Interface edits in a minibinder against a Rhodohalobacter gamma-glutamylcyclotransferase family protein

Target sequence: MDKTCDYIFVYGSLRSEFDSPVKSVLQDHAEFIGKATFQGKLYMIEWYPGVIESDDSSDKVIGEVYQIKNQKVLLSQLDQYEGCSSHDPEPHEFIRRVKSVLLESGEKIRAWIYLFDQAVSDKERIFSGNFLHR

Starting binder, 94 residues: SEREQQLQRIMAVLFTLRYLKVLARRAKHEGKIDPKLYTLIDEALEKMEAAGMPSKYKDKLKAAGASGDPDKMLAALDEIEAVAVQMHAEVEAQ

The two are predicted to dock like this:
Amino acid sequence: MDKTCDYIFVYGSLRSEFDSPVKSVLQDHAEFIGKATFQGKLYMIEWYPGVIESDDSSDKVIGEVYQIKNQKVLLSQLDQYEGCSSHDPEPHEFIRRVKSVLLESGEKIRAWIYLFDQAVSDKERIFSGNFLHR
Amino acid sequence: SEREQQLQRIMAVLFTLRYLKVLARRAKHEGKIDPKLYTLIDEALEKMEAAGMPSKYKDKLKAAGASGDPDKMLAALDEIEAVAVQMHAEVEAQ
């Protein structure tokens, strides 16, 4: 728990049902585990989704968990895709964190998640919590 | 709905352009082009056609790809992205 995190939670273009070429990066370096929820709020940040944390247990974001096979390679490529690598100019819109997510089994696990790291007051909330079924 | 389908087509363009920009920036920094970039250009052209983007933007992307120049690629991608973002905003407002 205090070293590396073996899981990643995805809620947007990296989800299995979404038509996005970056999805192959995830599929090449990770294995699908199952559907999950994150306690947070989902927003439309223009044309792409962003999530912030919530202290309200009724706020749920729907996504997928993958078990990471090649963490250094995967996270380096995803950081570049999300614009939060060390070479991307600050401030970054997204930040990568380890947070708890809830599998459909009821098991809580710790997973990497890309969280939106700017104000959402002018953004439209997706109350379904599901980017694919807004 | 047709509105939802059109939004999905435009977003498919935008996510493909986003990944193309990542590969173009990497090519600029590394001094070599990942062959995946050319495969992604073909995918972007198909998605741009499906979304109904004017053919001049497909021509711009083809020309930028043929140039082998990451700076020309980034410039074309920025222009095409701006058009797709405007298209998304217009459909979203319906």

The target is a gamma-glutamylcyclotransferase family protein from Rhodohalobacter, and the site is made mostly of loops. Binder helix 1 initially lies against target Phe18, Pro21, Trp47, Tyr48, Tyr81 and Phe131, a largely aromatic surface. Helix 2 adds contacts at target Asp19 and Pro21, and helix 4 at target Trp47. Structures and outcomes alike come from computation, not from an assay. Each variant is compared with the baseline, the best design so far, and only edits that improve on it are carried forward.

Predicted binding to the target under Q5E is preserved. Neither glutamine nor glutamate makes a lasting target contact from this early position in helix 1. Binder Glu92 gains a salt bridge with target Arg134, to no evident benefit.

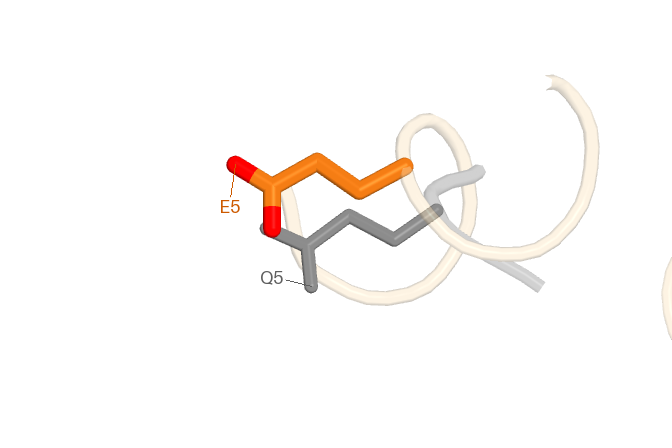
Q5E, with the old side chain gray and the new one orange; target residues, blue in close-ups, are too distant to be drawn here. Dashes in these pictures mark polar contacts in a single prediction; some don't hold up in repeat predictions, and the text doesn't count them.

With L14F, F15H, T16V and R18L, the predicted affinity falls sharply. Binder Leu14, Phe15 and Arg18 all lie against target Trp47 in the baseline, and Thr16 meets target Pro21. The variant cannot be placed reliably on the target. Disruption of this face of helix 1 is a likely cause, but no single edit can be blamed.

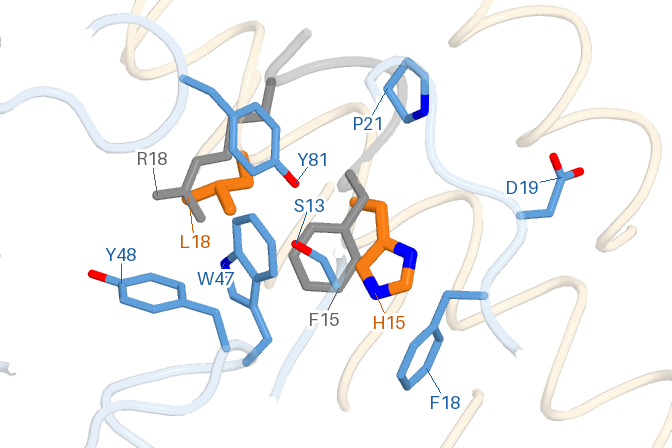
F15H and R18L, with target Ser13, Phe18, Asp19, Pro21, Trp47, Tyr48 and Tyr81.

Y19F is predicted to leave binding unchanged. The helix 1 ring keeps its contacts with target Pro21, Val22 and Val25 and adds Tyr81, which suggests that the hydroxyl is dispensable on this mostly nonpolar patch.

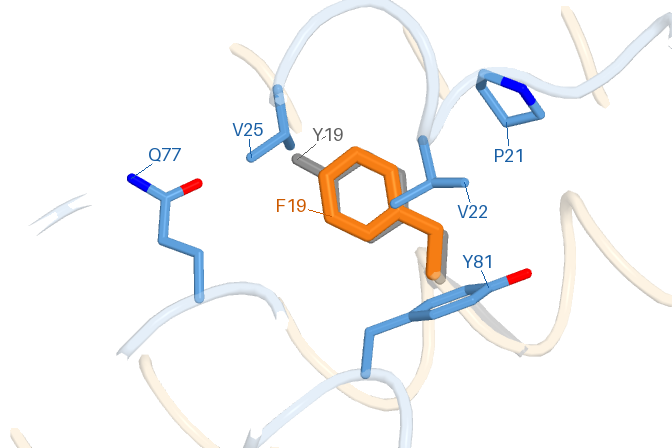
Y19F, with target Pro21, Val22, Val25, Gln77 and Tyr81.

L40M, in helix 2, amounts to a neutral edit for predicted binding. Methionine rests on target Pro21 as leucine does, and the longer, more flexible chain finds no new partner.

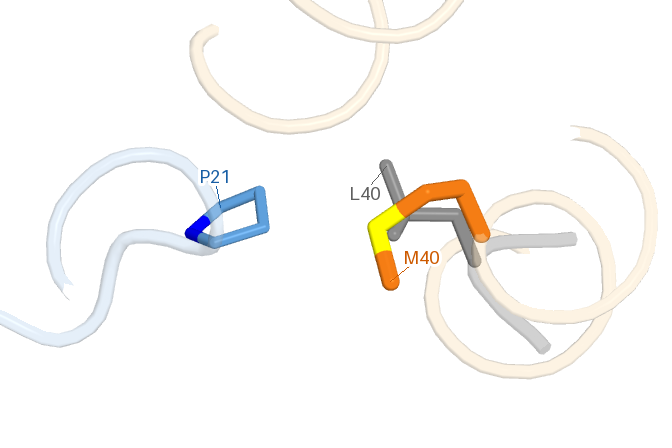
L40M, with target Pro21.

Modelled binding under F15K, R18F, Y19H and K47M is severely impaired. The edits replace two helix 1 rings with more polar groups, remove the arginine lying on target Trp47 and Tyr81, and take away the helix 2 charge paired with target Asp19. No dependable binding arrangement emerges, and the four effects cannot be separated.

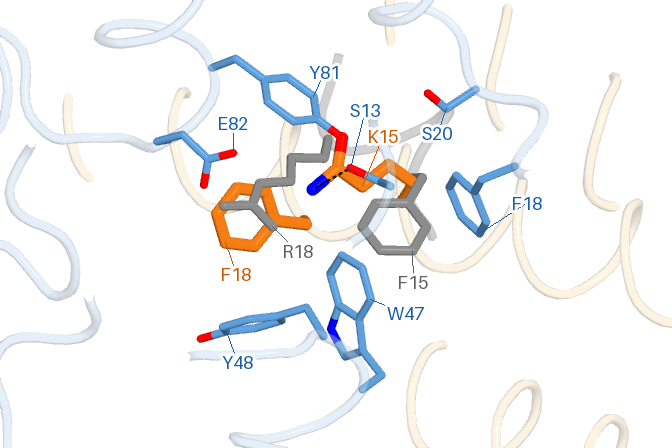
F15K and R18F, with target Ser13, Phe18, Trp47, Tyr48, Tyr81 and Glu82.

With L40I, the predicted affinity rises, and this variant becomes the baseline. Isoleucine sits on target Pro21, as do leucine and methionine. Its branch near the backbone may fit the proline ring better, although the contacts alone do not explain the gain.

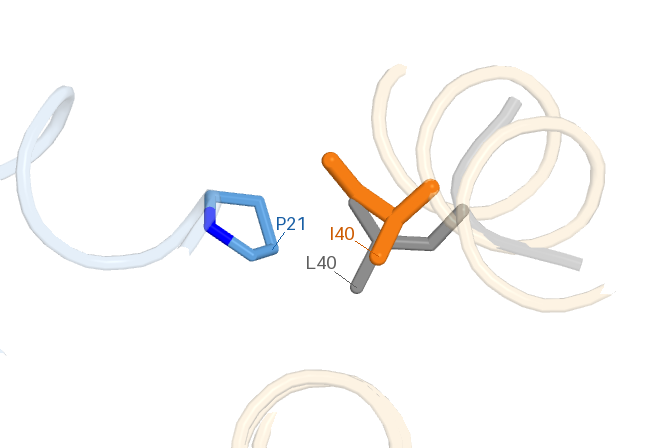
L40I, with target Pro21.

Y19R is predicted to weaken binding. Arginine retains the tyrosine's contacts with target Pro21 and Tyr81 but loses target Val22 and Val25, and neighbouring helix 1 contacts rearrange. Since phenylalanine is tolerated here, the patch appears to prefer a ring to a flexible, charged chain.

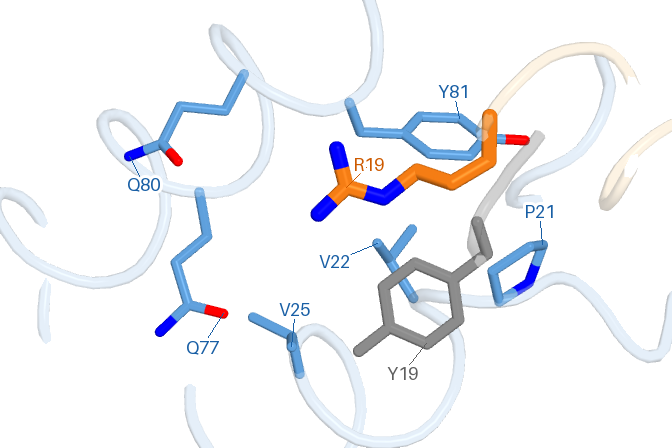
Y19R, with target Pro21, Val22, Val25, Gln77, Gln80 and Tyr81.

E43M counts as neutral for modelled binding. The helix 2 glutamate only grazes target Pro21, whereas methionine settles against it, yet the added nonpolar contact brings no clear advantage.

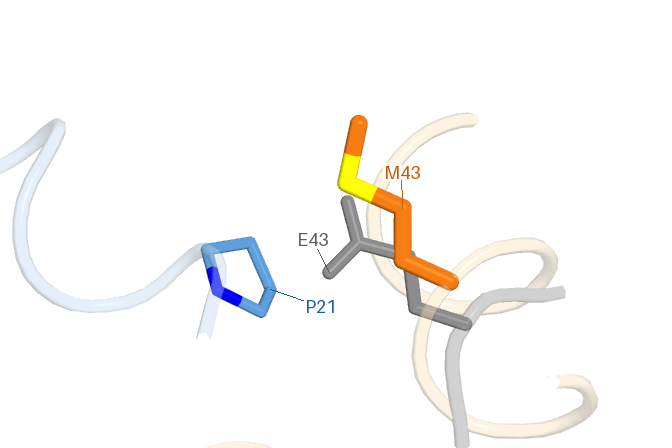
E43M, with target Pro21.

Computed binding under E43D is preserved. The shorter acid also just brushes target Pro21, while binder Glu92 pairs with target Arg134. Together with the methionine result, this suggests that binder position 43 is permissive.

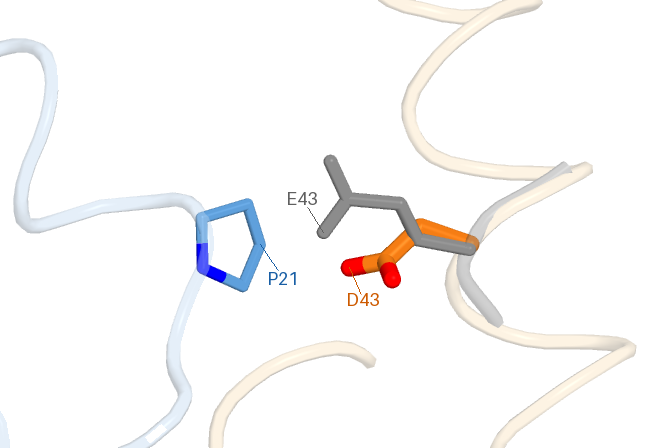
E43D, with target Pro21.

With L14D, the computed affinity rises, and the edit joins L40I in the baseline. Aspartate still contacts target Trp47, but the binder shifts. Binder Gln8 and Met11 reach target Phe18, and binder Arg18 moves from target Trp47 to Tyr48. Binder Phe15 and Thr16 lose target Trp47 and Pro21, respectively. Aspartate is an unlikely packing partner for an indole ring, so the gain may come from the repositioning of helix 1.

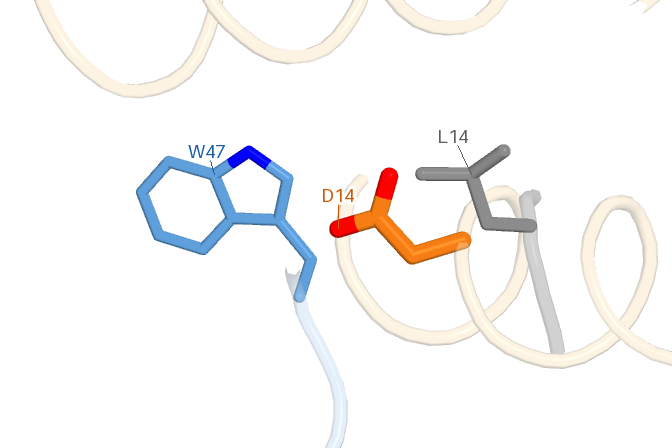
L14D, with target Trp47.

D14I is predicted to weaken binding greatly. Isoleucine also touches target Trp47, and some earlier packing returns. However, binder Gln8 leaves target Phe18, and binder Arg18 no longer lies against target Glu82 or hydrogen bonds to its backbone. These indirect losses may outweigh any benefit of a nonpolar neighbour for the tryptophan.

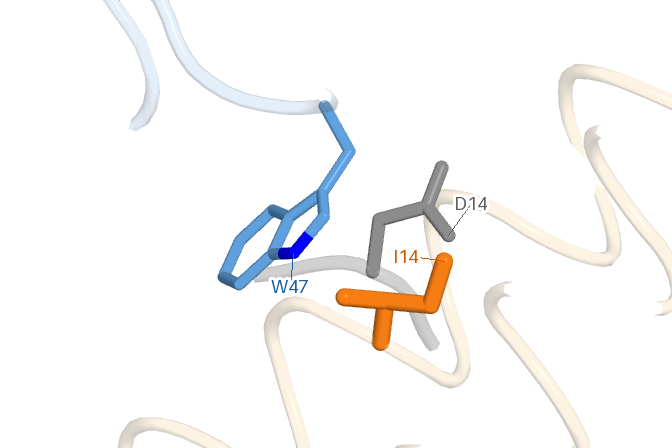
D14I, with target Trp47.

V22I, in helix 1, is a neutral edit for predicted binding and is not kept. The larger side chain covers target Glu82 as well as Gly83, and binder Lys47 gains a salt bridge with target Asp19. Binder Arg18 meanwhile loses contacts with target Glu82 and Glu93, so gains and losses may cancel.

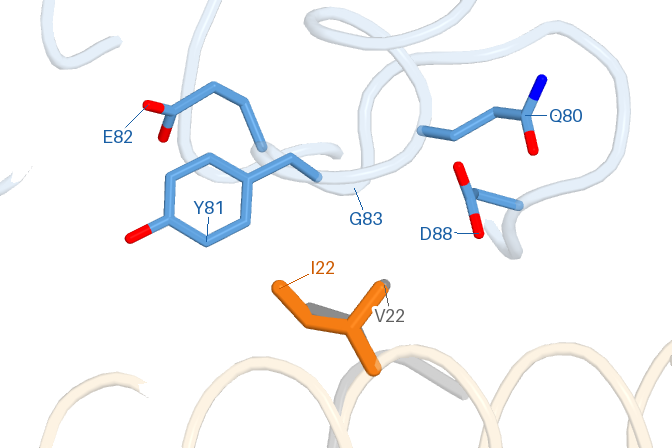
V22I, with target Gln80, Tyr81, Glu82, Gly83 and Asp88.

Predicted binding under R26Q, K47R, E81K and V85L is impaired. In helix 1, Gln26 stays on target His87, but loses target Gln80 and trades the salt bridge with target Asp88 for a hydrogen bond. The other changes look compatible: binder Arg47 pairs with target Asp19, binder Lys81 turns a like-charge approach to target Glu46 into a salt bridge, and binder Leu85 remains on target Trp47. Losing binder Arg26 is a plausible cause, although this variant does not isolate it.

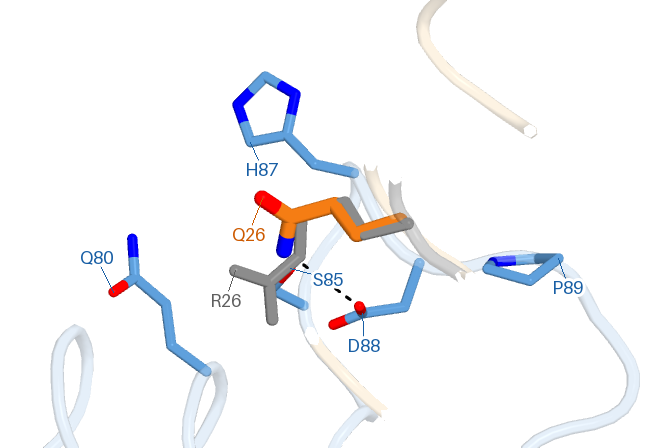
R26Q, with target Gln80, Ser85, His87, Asp88 and Pro89.

With D78N, the predicted affinity stays about where it was. This helix 4 position has no stable target contact with or without its charge. The salt bridge between binder Lys47 and target Asp19 again appears without a net gain.

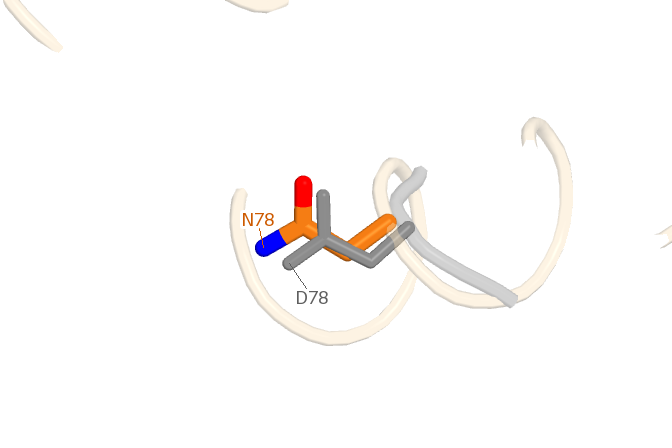
D78N, with no target residue near enough to be drawn.

R26L is predicted to weaken binding greatly. Binder Arg26 hydrogen bonds to the backbone of target Gln80, lies along Gln80 and His87, and forms a salt bridge with target Asp88. Leucine can make neither polar interaction and touches only target Gln77. The binder shifts, and its Arg18 loses contacts with target Glu82, suggesting that Arg26 helps hold helix 1 in place.

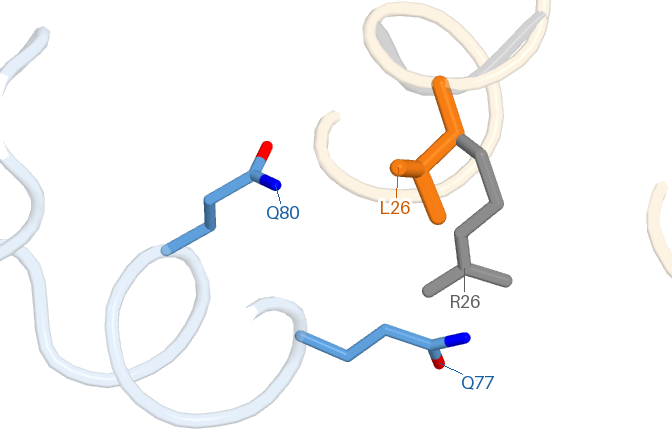
R26L, with the old binder laid onto the new pose and target Gln77 and Gln80 drawn.

R18L amounts to a downgrade in modelled binding. The baseline arginine forms salt bridges with target Glu82 and Glu93, hydrogen bonds to the target backbone at Tyr81 and Glu82, and rests against target Tyr48 and Phe94. Leucine keeps only the Tyr48 contact, and binder Lys21 loses its pairing with target Glu46. This acidic part of the site appears to favor a long, positively charged donor.

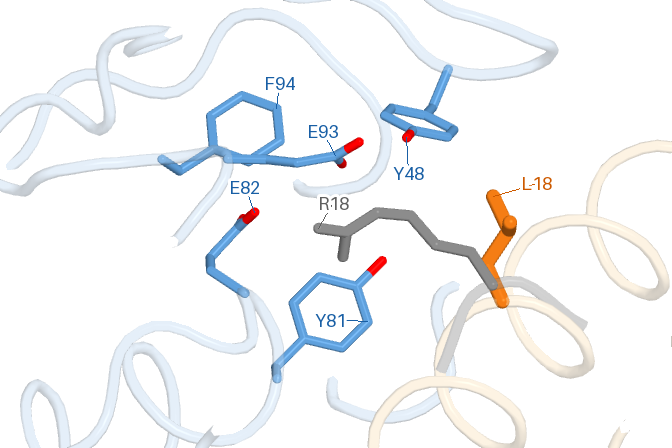
R18L, with target Tyr48, Tyr81, Glu82, Glu93 and Phe94.

Computed binding under A12E, F15M, R25K and R26N, all in helix 1, is severely impaired. Binder Glu12 hydrogen bonds to the backbone of target Asp19 but brings two negative charges together. Binder Met15 exchanges target Tyr48 and Phe131 for Ser20 and Trp47, while position 25 remains marginal. Binder Asn26 hydrogen bonds to target Gln80 but reaches neither His87 nor Asp88. The binder shifts, and its Arg18 loses both hydrogen bonds to the target backbone. Several of the edits could contribute.

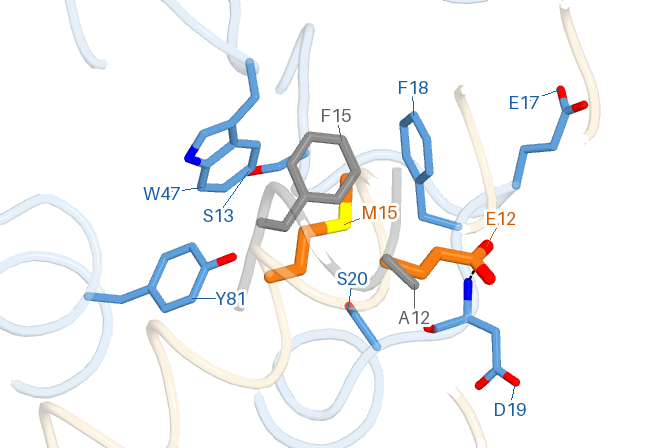
F15M and A12E, with target Ser13, Glu17, Phe18, Asp19, Ser20, Trp47 and Tyr81.

With D14L, V22I, E30L and S55Q, the predicted affinity rises, and all four edits enter the baseline. The restored Leu14 lies on target Trp47, now joined by binder Met11, Phe15 and Arg18. Binder Ile22 covers target Glu82 and Gly83, binder Leu30 stays against target His87 without glutamate's hydrogen bond, and Gln55 in helix 3 makes no persistent contact.

Fuller packing around the tryptophan may outweigh the losses, which include the bonds from binder Arg18 to the target backbone and the contact of binder Phe15 with target Tyr48. No edit can be credited alone, and V22I by itself is neutral in the prediction. The contrast with D14I suggests that shape or context matters more at position 14 than polarity does.

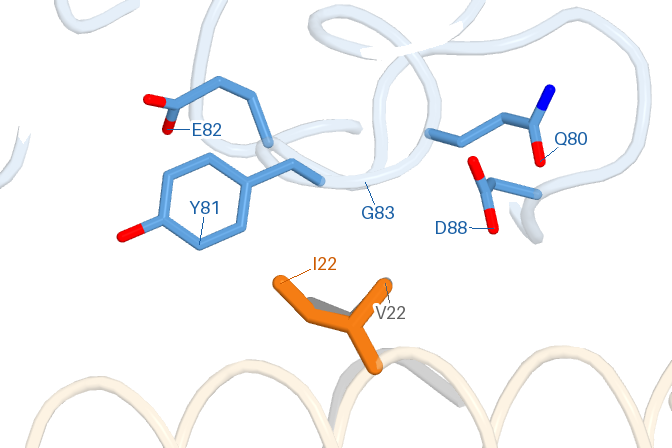
V22I, with target Gln80, Tyr81, Glu82, Gly83 and Asp88.

T16V, R18E, K36H and K47E together are predicted to weaken binding greatly. In the baseline, binder Thr16 skims target Pro21, binder Arg18 pairs with target Glu82 and Glu93, and binder Lys36 and Lys47 hydrogen bond to target Gln77 and the Asp19 backbone, respectively. Both charge reversals would put acids near target acids. Repulsion is plausible, but the variant yields no reliable complex in which to check it.

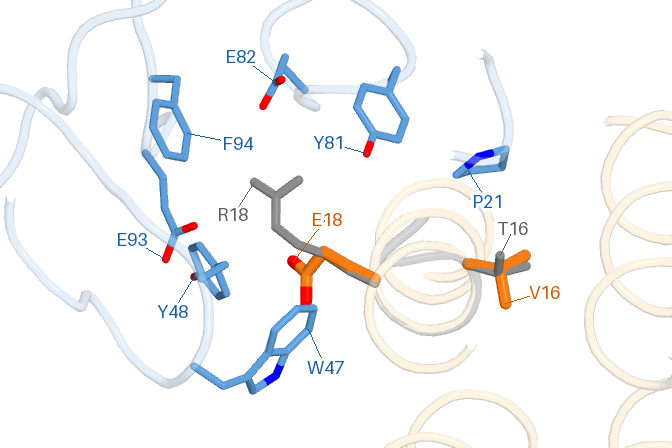
R18E and T16V, laid onto the earlier design's pose, with target Pro21, Trp47, Tyr48, Glu82 and Glu93.

The best design overall carries V22I, E30L, L40I and S55Q, with position 14 back at its original leucine. Its interface is modelled with confidence, and its predicted binding is far better than that of the starting design.

Final binder: SEREQQLQRIMAVLFTLRYLKILARRAKHLGKIDPKLYTIIDEALEKMEAAGMPQKYKDKLKAAGASGDPDKMLAALDEIEAVAVQMHAEVEAQ

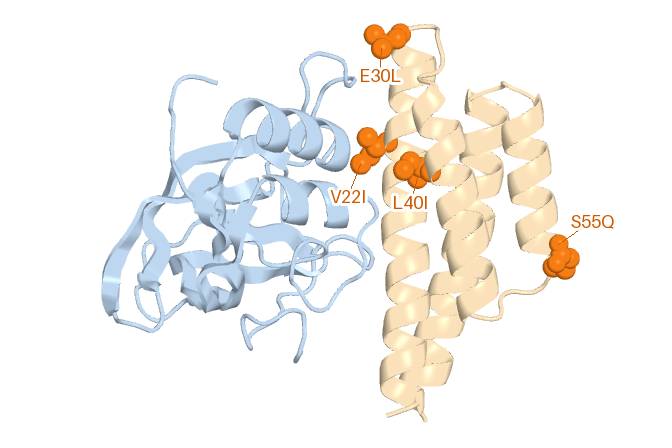
The final complex, with the target pale blue, the binder pale orange and the side chains that differ from the start as orange spheres.

The predictions favor a binder whose first helix combines nonpolar packing with two arginines. Binder Met11, Leu14 and Phe15 gather around target Trp47, with Met11 and Phe15 also covering target Phe18 and Phe131, and helix 4 supports the tryptophan through Glu81 and Val85. Binder Arg18 pairs with target Glu82 and Glu93, and binder Arg26 engages target Gln80, His87 and Asp88. Near target Pro21, the preferred side chains are tyrosine or phenylalanine at binder position 19 and isoleucine at 40. Position 14 accepts aspartate, or leucine in the company of Ile22, Leu30 and Gln55, while positions 5, 43 and 78 tolerate the changes tried.

The predictions disfavor leucine in place of either arginine, especially Arg26, as well as arginine at binder position 19 and isoleucine at 14. They also argue against replacing binder Phe15 or placing acids near target Asp19, Glu82 and Glu93, although that evidence comes only from combined edits.